The target is a nuclear transport factor 2 family protein from Pseudomonadota.

Target sequence: MTVDFDVVLKAFTDAVEAGDGEALAALFTPDGVYHGFYGASAGRHAIARMLEEEFWGHAEGFRWQMLDPVCDGEIGYARYLFSYDSKLPGVQGRTVLFDGMSQFTFEGNLIACYREQFNTGMAMAQLDFAPDRIAKHLKRRAAALKESSS

Starting binder sequence: ESAEAAYERYRARAERVKRRRRAKGLPSEVDRKVEKALELYHKELKFLGFSAEEIAEILQEIVEEYEALE

Predicted starting complex, target first:
């Protein structure tokens, strides 16, 4: 049975936009892993908690649009556009928009592993962080990658 | 140190500044703005995937500016 990737993507983005941790977690295998930018949530309970307590509620106005989906039944990719409204002082209410790439691996119809890449510097620039702070952030990410690859 | 631990440490440090400012009769509007800023930066930067160290540095800058207003 071939995974219906468009259906999974819609359920995924609907759950995230609603802050519905149980709905998001149900899309994953029991041992499934959601890889965030600086960490992983392993298992359905951790995934639900990540969405409801760590992701959703820290900002607002989430919109997540998946684009150009391609899936071979085992691995799926989609481009995305993501936006939210910032609550930070000085930019309160400003919409932050960035794009990225999502990777899904499947076991049957369920997500075994979710990963993504996006450019945090684009978000920081829209939030009026100083250029030196943006460069420092990206240098730290580069250093962390070098450490994990050696 | 986790981002949550850093937030609690700087929140406590800001609370001490608030007490000194109130003892001097200084306006409370700045105090509320700083409390909110610490919370909002902690939450939104964590959401954006900033490391605990980066979050701590930004929270420190906010508190140091607040201390300068005593």
């Amino acid at each position: 049975m071939t995974v219906d990737f468009d259906v999974v993507l819609k359920a995924f983005t609907d759950a995230v936009e609603a802050g519905d941790g149980e709905a998001l977690a149900a899309l994953f295998t029991p041992d499934g892993v959601y890889h965030g930018f600086y960490g992983a949530s392993a298992g359905r309970h951790a995934i639900a908690r990540m969405l409801e307590e760590e992701f959703w509620g820290h900002a607002e106005g989430f919109r997540w649009q998946m684009l150009d989906p391609v899936c071979d039944g085992e691995i799926g990719y989609a481009r995305y556009l993501f936006s939210y409204d910032s609550k930070l002082p000085g930019v309160q209410g400003r919409t932050v928009l960035f794009d990225g790439m999502s990777q899904f691996t499947f076991e049957g119809n369920l997500i075994a592993c979710y990963r993504e890449q996006f450019n945090t510097g684009m978000a920081m620039a829209q939030l009026d962080f100083a250029p030196d702070r943006i460069a420092k952030h990206l240098k730290r990410r580069a250093a962390a990658l070098k450490e994990s690859s050696s | 140190e986790s981002a949550e631990a850093a937030y609690e440490r700087y929140r406590a440090r800001a609370e001490r500044v608030k007490r000194r400012r109130r003892a001097k009769g200084l306006p409370s509007e700045v105090d509320r703005k700083v409390e909110k800023a610490l919370e909002l930066y902690h939450k939104e930067l964590k959401f954006l995937g900033f490391s605990a160290e980066e979050i701590a540095e930004i929270l420190q800058e906010i508190v140091e500016e607040y201390e300068a207003l005593e």

The structures and effects described here all come from a predictive model, and none rests on a binding measurement.

The first trial makes three mutations in the binder: Ala37 to Pro, Glu44 to Thr and Glu53 to Arg. In the second helix, Ala37 grazes the target's Pro89, while Glu44 lies against the target's Tyr84, Ser86 and Leu88 and hydrogen bonds to Tyr84, Ser86 and the backbone of Lys87. Glu53, in the third helix, forms a salt bridge with the target's Arg140. As far as predicted binding goes, the combination is highly detrimental, and the starting design stays. No reliable bound structure emerges. Proline can disrupt a helix, threonine has less reach than glutamate, and arginine would face a like charge, but the blame cannot be divided among them.

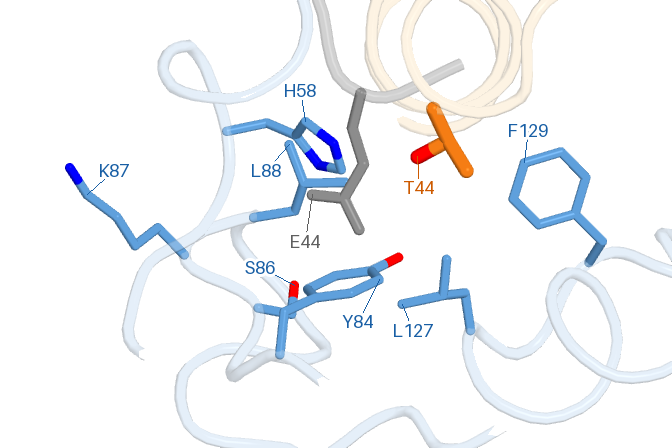
Binder Glu44 to Thr near the target's Tyr84, Ser86, Lys87 and Leu88, with the old side chain in gray, the new one in orange and target residues in blue. The close-ups each come from a single predicted structure, whose polar contacts are dashed; the text counts only contacts that most of the models share.

The second trial changes the binder's Glu54 to Asp. This third-helix glutamate hydrogen bonds to the target's His137 and rests against both it and Arg140. The mutation leaves predicted binding about as it is and is not adopted. Aspartate keeps the hydrogen bond and forms a salt bridge with Arg140, but loses the close packing with His137, so gain and loss may cancel.

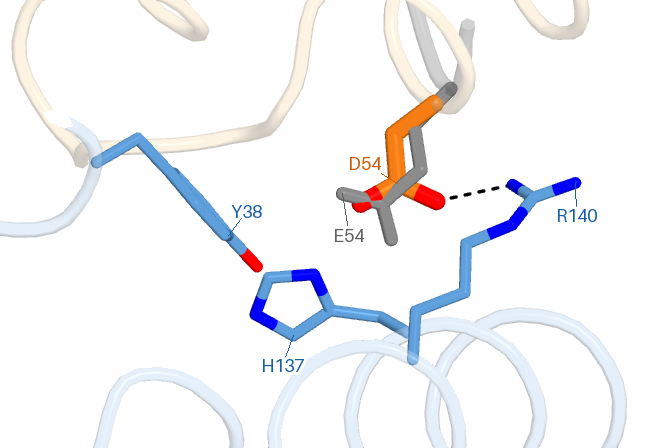
Binder Glu54 to Asp, with the target's Tyr38, His137 and Arg140.

The third trial takes the binder's Glu57 to Gln. From the third helix, Glu57 forms salt bridges with the target's Arg133, Lys136 and Arg140. Predicted affinity falls sharply, and the variant is set aside. The model cannot place it on the target with confidence. Glutamine has nearly the shape of glutamate without the charge, which suggests that this basic cluster needs an anion.

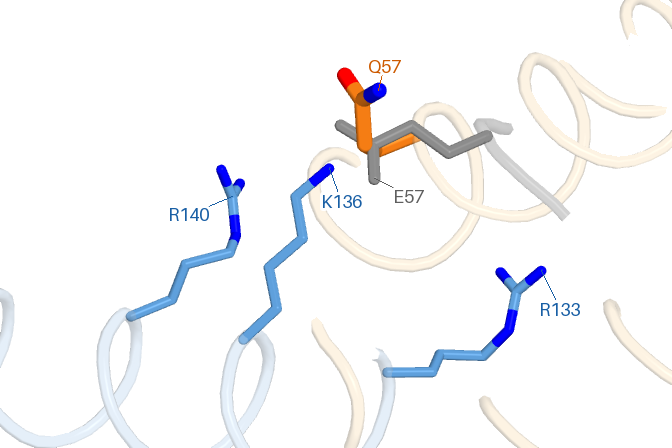
Binder Glu57 to Gln, with the target's Arg133, Lys136 and Arg140.

One helical turn along, the fourth trial changes the binder's Glu61 to Trp, at a position that pairs with the target's Arg133. For modelled binding, the mutation is very harmful, and it is dropped. Tryptophan only brushes Arg133. An aromatic ring can stack against arginine, but here it apparently offers little to replace the salt bridge.

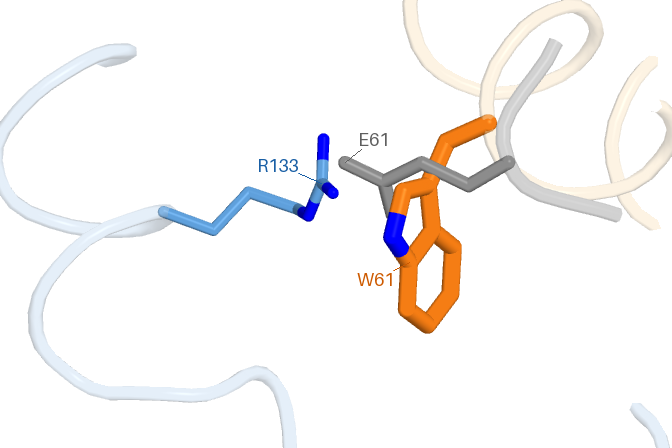
Binder Glu61 to Trp, with the target's Arg133.

The fifth trial returns to the binder's second helix with Lys43 to His. The lysine lies against the target's His58. This mutation is predicted to weaken binding and is not kept. Histidine maintains the contact and even adds a hydrogen bond to His58, so the contacts do not explain the decline.

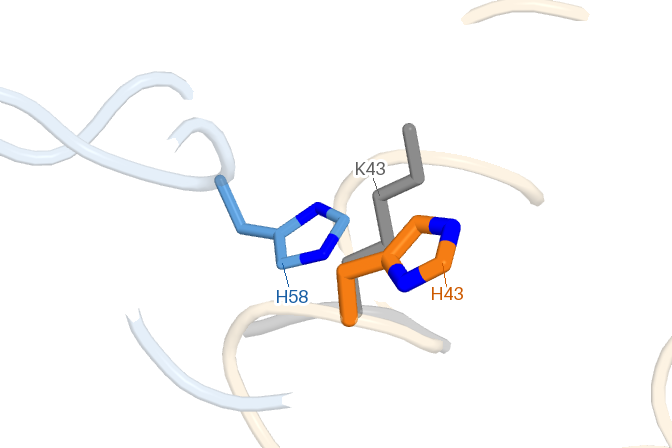
Binder Lys43 to His, with the target's His58.

The sixth trial changes the binder's Leu40 to Phe. This second-helix leucine sits against Lys87 and Pro89 in a target loop. Expected affinity drops steeply, and leucine stays. With no trustworthy complex to inspect, one can only infer that the larger, more rigid ring fits poorly against the loop.

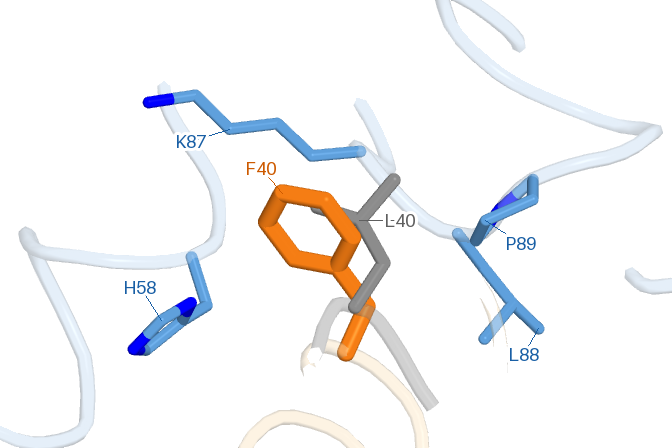
Binder Leu40 to Phe, with the target's Lys87, Leu88 and Pro89.

The seventh trial changes the binder's neighbouring Tyr41 to Arg. The tyrosine covers Leu88 and Pro89 of the same target loop. Where predicted binding is concerned, the mutation is strongly detrimental, and it is discarded. Arginine keeps Leu88, gives up Pro89, reaches the target's Phe129 and hydrogen bonds to the backbone of its Leu127. The binder's Lys36 and Leu40 pick up contacts with the loop, but Glu44 loses its packing with Ser86 and its bond to the Lys87 backbone, and Leu48 leaves the target's Tyr84. A charged chain on this nonpolar patch seems to unsettle the surrounding contacts.

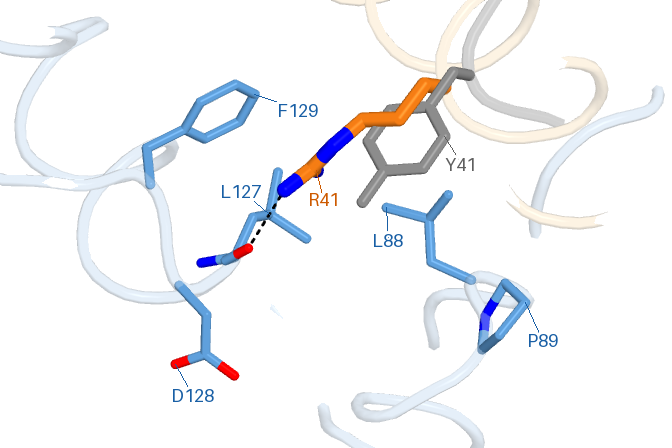
Binder Tyr41 to Arg, with the target's Leu88, Pro89, Leu127 and Phe129.

The eighth trial changes the binder's Glu53 to His, where the glutamate lies along the target's Arg140 and pairs with its charge. The mutation greatly weakens computed binding and is not retained. Its bound position is uncertain. Loss of the negative charge is a likely cause, and would also fit the earlier variant that carried arginine here.

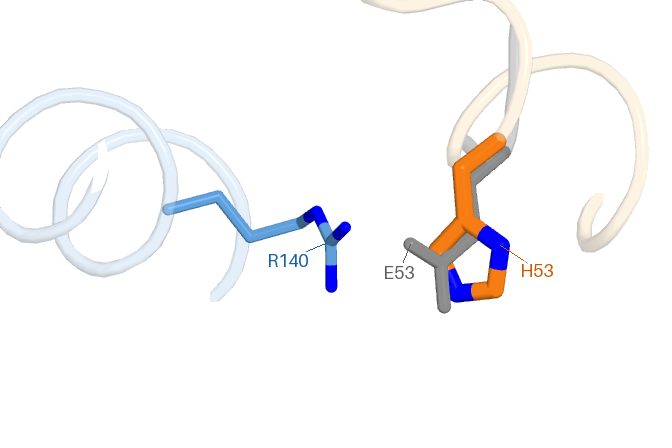
Binder Glu53 to His, with the target's Arg140.

The ninth trial combines Leu40 to Phe, Tyr41 to Met and Glu54 to Asn in the binder. The first two residues cover the target's loop from Lys87 to Pro89, and Glu54 meets its His137 and Arg140. Predicted affinity goes far down, with no dependable complex, so the starting design remains the best design so far. Phe40 was very damaging alone and could account for this, leaving the effects of methionine and asparagine unknown.

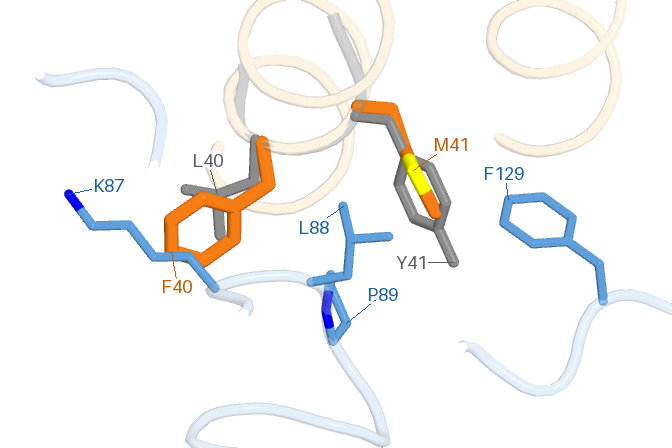
Binder Leu40 to Phe and Tyr41 to Met, laid onto the earlier design's pose, with the target's Lys87, Leu88, Pro89 and Phe129.

The tenth trial changes the binder's Phe50 to Leu. In the loop between the second and third helices, Phe50 nestles against the target's Met124 and His137. In terms of predicted binding, the mutation is beneficial, and the variant becomes the best design so far. Leucine touches the same residues, so the contacts give no clear reason. A smaller, more flexible nonpolar side chain may simply settle there more easily.

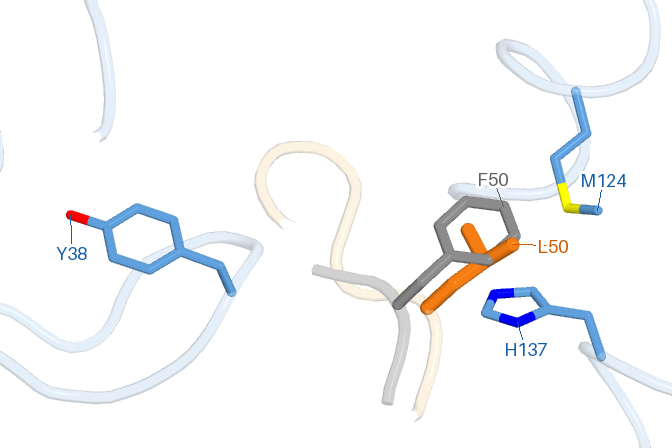
Binder Phe50 to Leu, with the target's Tyr38, Met124 and His137.

The eleventh trial changes Gly49 to Lys in the same binder loop. Glycine makes only glancing contact with the target's Phe37, Tyr38 and His137. The mutation leaves modelled binding essentially unchanged and is not carried forward. Lysine lies against the target's Phe37 and Phe118, and the binder's Ser51 meets Tyr38. However, the binder's Lys46 loses its salt bridge to the target's Glu54, which may offset those gains.

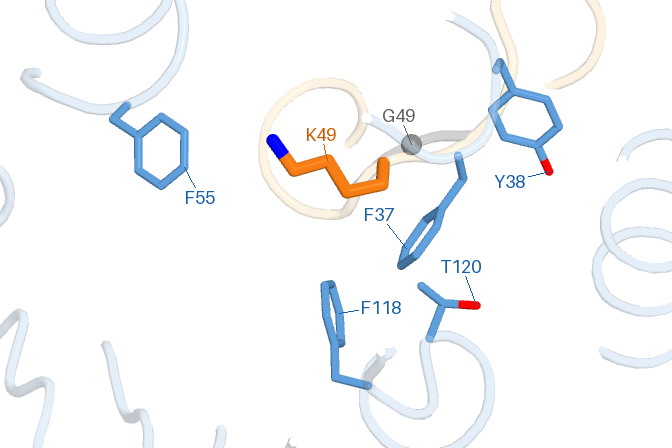
Binder Gly49 to Lys, with the target's Phe37, Tyr38 and Phe118.

The twelfth trial makes the binder's Glu54 to Asp mutation again, now with Leu50 present. The glutamate still hydrogen bonds to the target's His137 and touches Arg140. Predicted affinity goes up, and this becomes the best design so far. Aspartate keeps both the hydrogen bond and the packing with His137 while forming a salt bridge to Arg140. The binder's Tyr41 also reaches the target's Phe129, and Leu48 reaches its Ala123. Since the same mutation was neutral alongside Phe50, the smaller residues at 50 and 54, which share His137, may together let the binder sit closer.

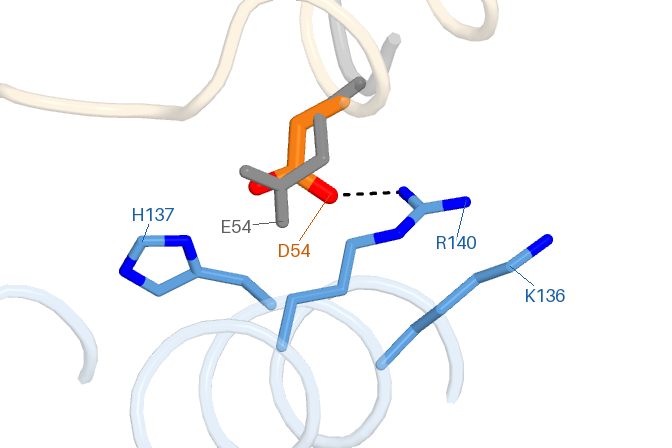
Binder Glu54 to Asp, with the target's Lys136, His137 and Arg140.

The thirteenth trial changes the binder's Glu57 to Trp, amid its salt bridges to the target's Arg133, Lys136 and Arg140. For computed binding, the mutation is severely detrimental, and it is rejected. Tryptophan merely leans on Lys136. As with glutamine, the missing charge is the probable cause, and added bulk does not compensate.

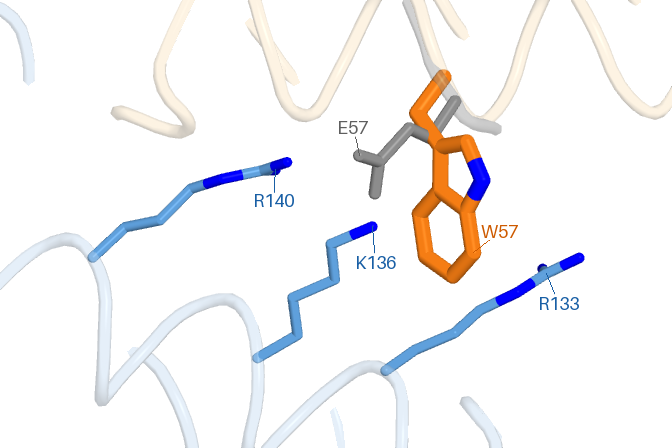
Binder Glu57 to Trp, with the target's Arg133, Lys136 and Arg140.

The fourteenth trial combines His42 to Leu, Leu48 to Ile and Gly49 to Lys in the binder. In the second helix, His42 has no lasting contact with the target, and Leu48 rests on its Tyr84 and Ala123. Gly49 skims the target's Tyr38, His137 and Arg141. Together the mutations strengthen predicted binding, and all three enter the best design so far.

Leu42 likewise makes no consistent contact, and Ile48 keeps the partners of leucine. Lys49 lies against the target's Phe37 and Phe118, hydrogen bonds through its backbone to Tyr38, and takes over from Lys46 the salt bridge to the target's Glu54. The binder's Lys46 now bonds to the backbone of the target's Glu53, and Lys43 meets its Trp56, while Leu40 loses Pro89 and Glu44 loses a bond to the Leu88 backbone. Lysine suits a site with both aromatic rings and an acid, but it was neutral when tried alone, so no single mutation can be credited.

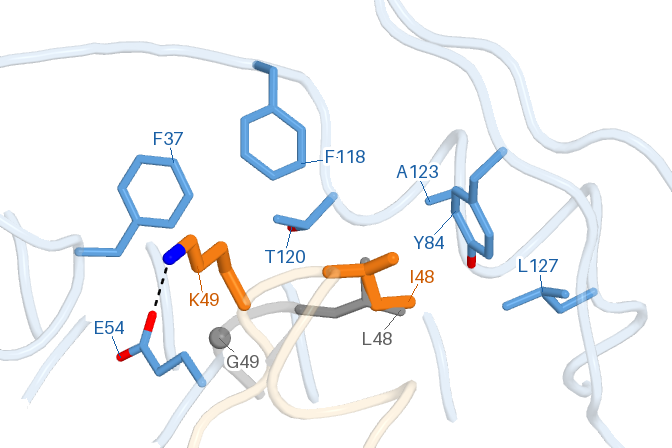
Binder Leu48 to Ile and Gly49 to Lys, with the target's Phe37, Glu54, Tyr84, Phe118 and Ala123.

The fifteenth trial changes the binder's Glu44 to Ile. The glutamate touches the target's Leu88 and hydrogen bonds to its Tyr84, Ser86 and Lys87 backbone. Expected affinity falls a long way, and glutamate stays. The model finds no convincing bound arrangement. An isoleucine side chain cannot hydrogen bond, and the earlier threonine is much shorter than glutamate, so the site probably needs both polarity and reach.

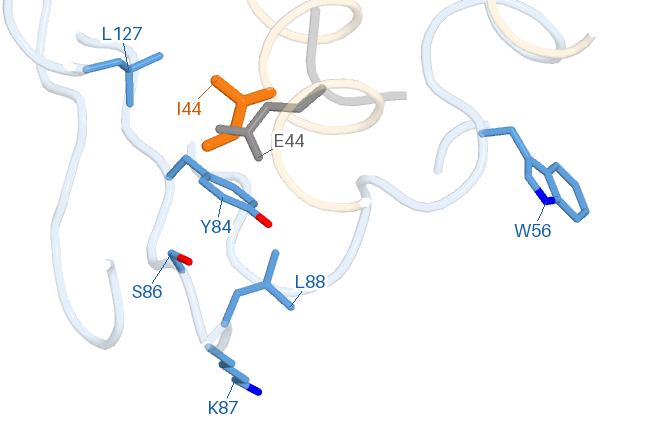
Binder Glu44 to Ile, with the target's Tyr84, Ser86, Lys87 and Leu88.

The sixteenth trial changes the binder's Lys49 to Tyr. The lysine contacts the target's Phe37, Tyr38 and Phe118 and pairs with the target's Glu54. As far as modelled binding goes, the mutation is unfavorable, and it is not kept. Tyrosine spreads over the target's Gly36, Phe37, Glu116 and Phe118 and hydrogen bonds to Glu116, and the binder's Leu40 regains Pro89. Yet the salt bridge and the backbone bond to Tyr38 disappear, as do the links from the binder's Lys43 to Trp56 and from Lys46 to the target's Glu53. Those losses seem to outweigh the broader surface.

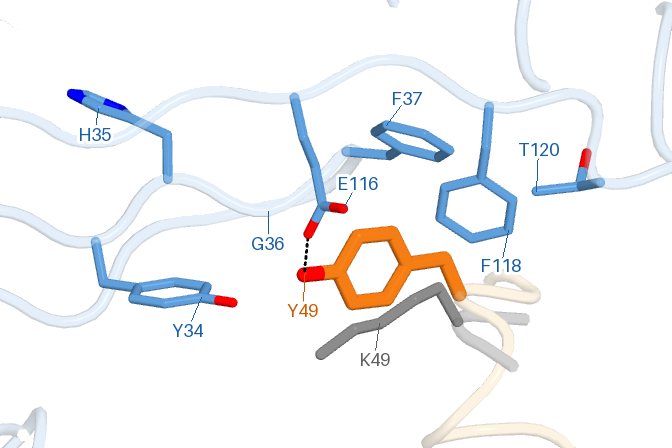
Binder Lys49 to Tyr, with the target's Gly36, Phe37, Glu116 and Phe118.

The seventeenth trial changes the binder's Glu57 to Asp, again opposite the target's Arg133, Lys136 and Arg140. The mutation leaves predicted binding about the same, and glutamate is retained. Aspartate preserves every salt bridge, and the backbone of the binder's Glu53 gains a hydrogen bond to Arg140. Set beside glutamine and tryptophan, this suggests that charge matters more here than length.

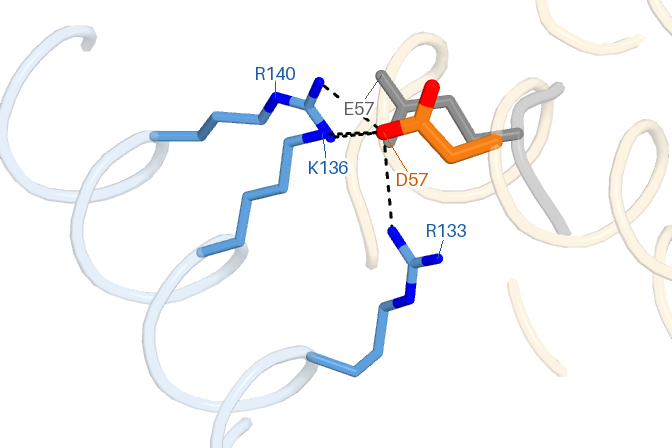
Binder Glu57 to Asp, with the target's Arg133, Lys136 and Arg140.

The best design overall comes from the fourteenth trial and carries His42 to Leu, Leu48 to Ile, Gly49 to Lys, Phe50 to Leu and Glu54 to Asp. Its interface is modelled with confidence, and its predicted binding is far better than that of the starting design.

Final binder sequence: ESAEAAYERYRARAERVKRRRRAKGLPSEVDRKVEKALELYLKELKFIKLSAEDIAEILQEIVEEYEALE

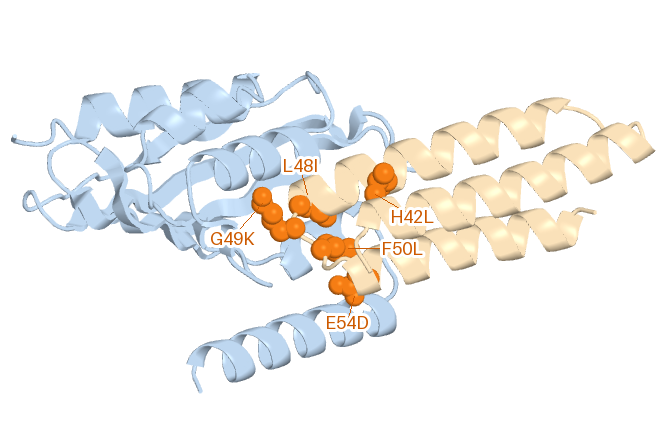
The whole final complex, with the target in pale blue, the binder in pale orange and side chains that differ from the start as orange spheres.

Against this target, the predictions favor an acidic face on the binder's third helix, turned toward the target's Arg133, Lys136, His137 and Arg140. That means glutamate at 53 and 61, either acid at 57, and aspartate at 54 when leucine occupies 50. Giving up the acid at 53, 57 or 61 is costly in every case tried.

On the binder's second helix, they favor Glu44 for hydrogen bonding to the target's Tyr84, Ser86 and Lys87 backbone, with Leu40 and Tyr41 against the loop from Lys87 to Pro89. Nonpolar side chains fill out this face: Ile48 meets the target's Tyr84 and Ala123, Leu45 meets Phe129, and Phe47 sits among Trp56, Phe62, Phe82 and Tyr84, although neither 45 nor 47 was varied. In the binder's connecting loop, the predictions prefer leucine to phenylalanine at 50, and lysine to tyrosine at 49, where it can reach the target's Glu54. They disfavor phenylalanine at 40, arginine at 41, histidine at 43 and isoleucine at 44, and they give little reason to trade an established salt bridge or hydrogen bond network for a bulkier side chain.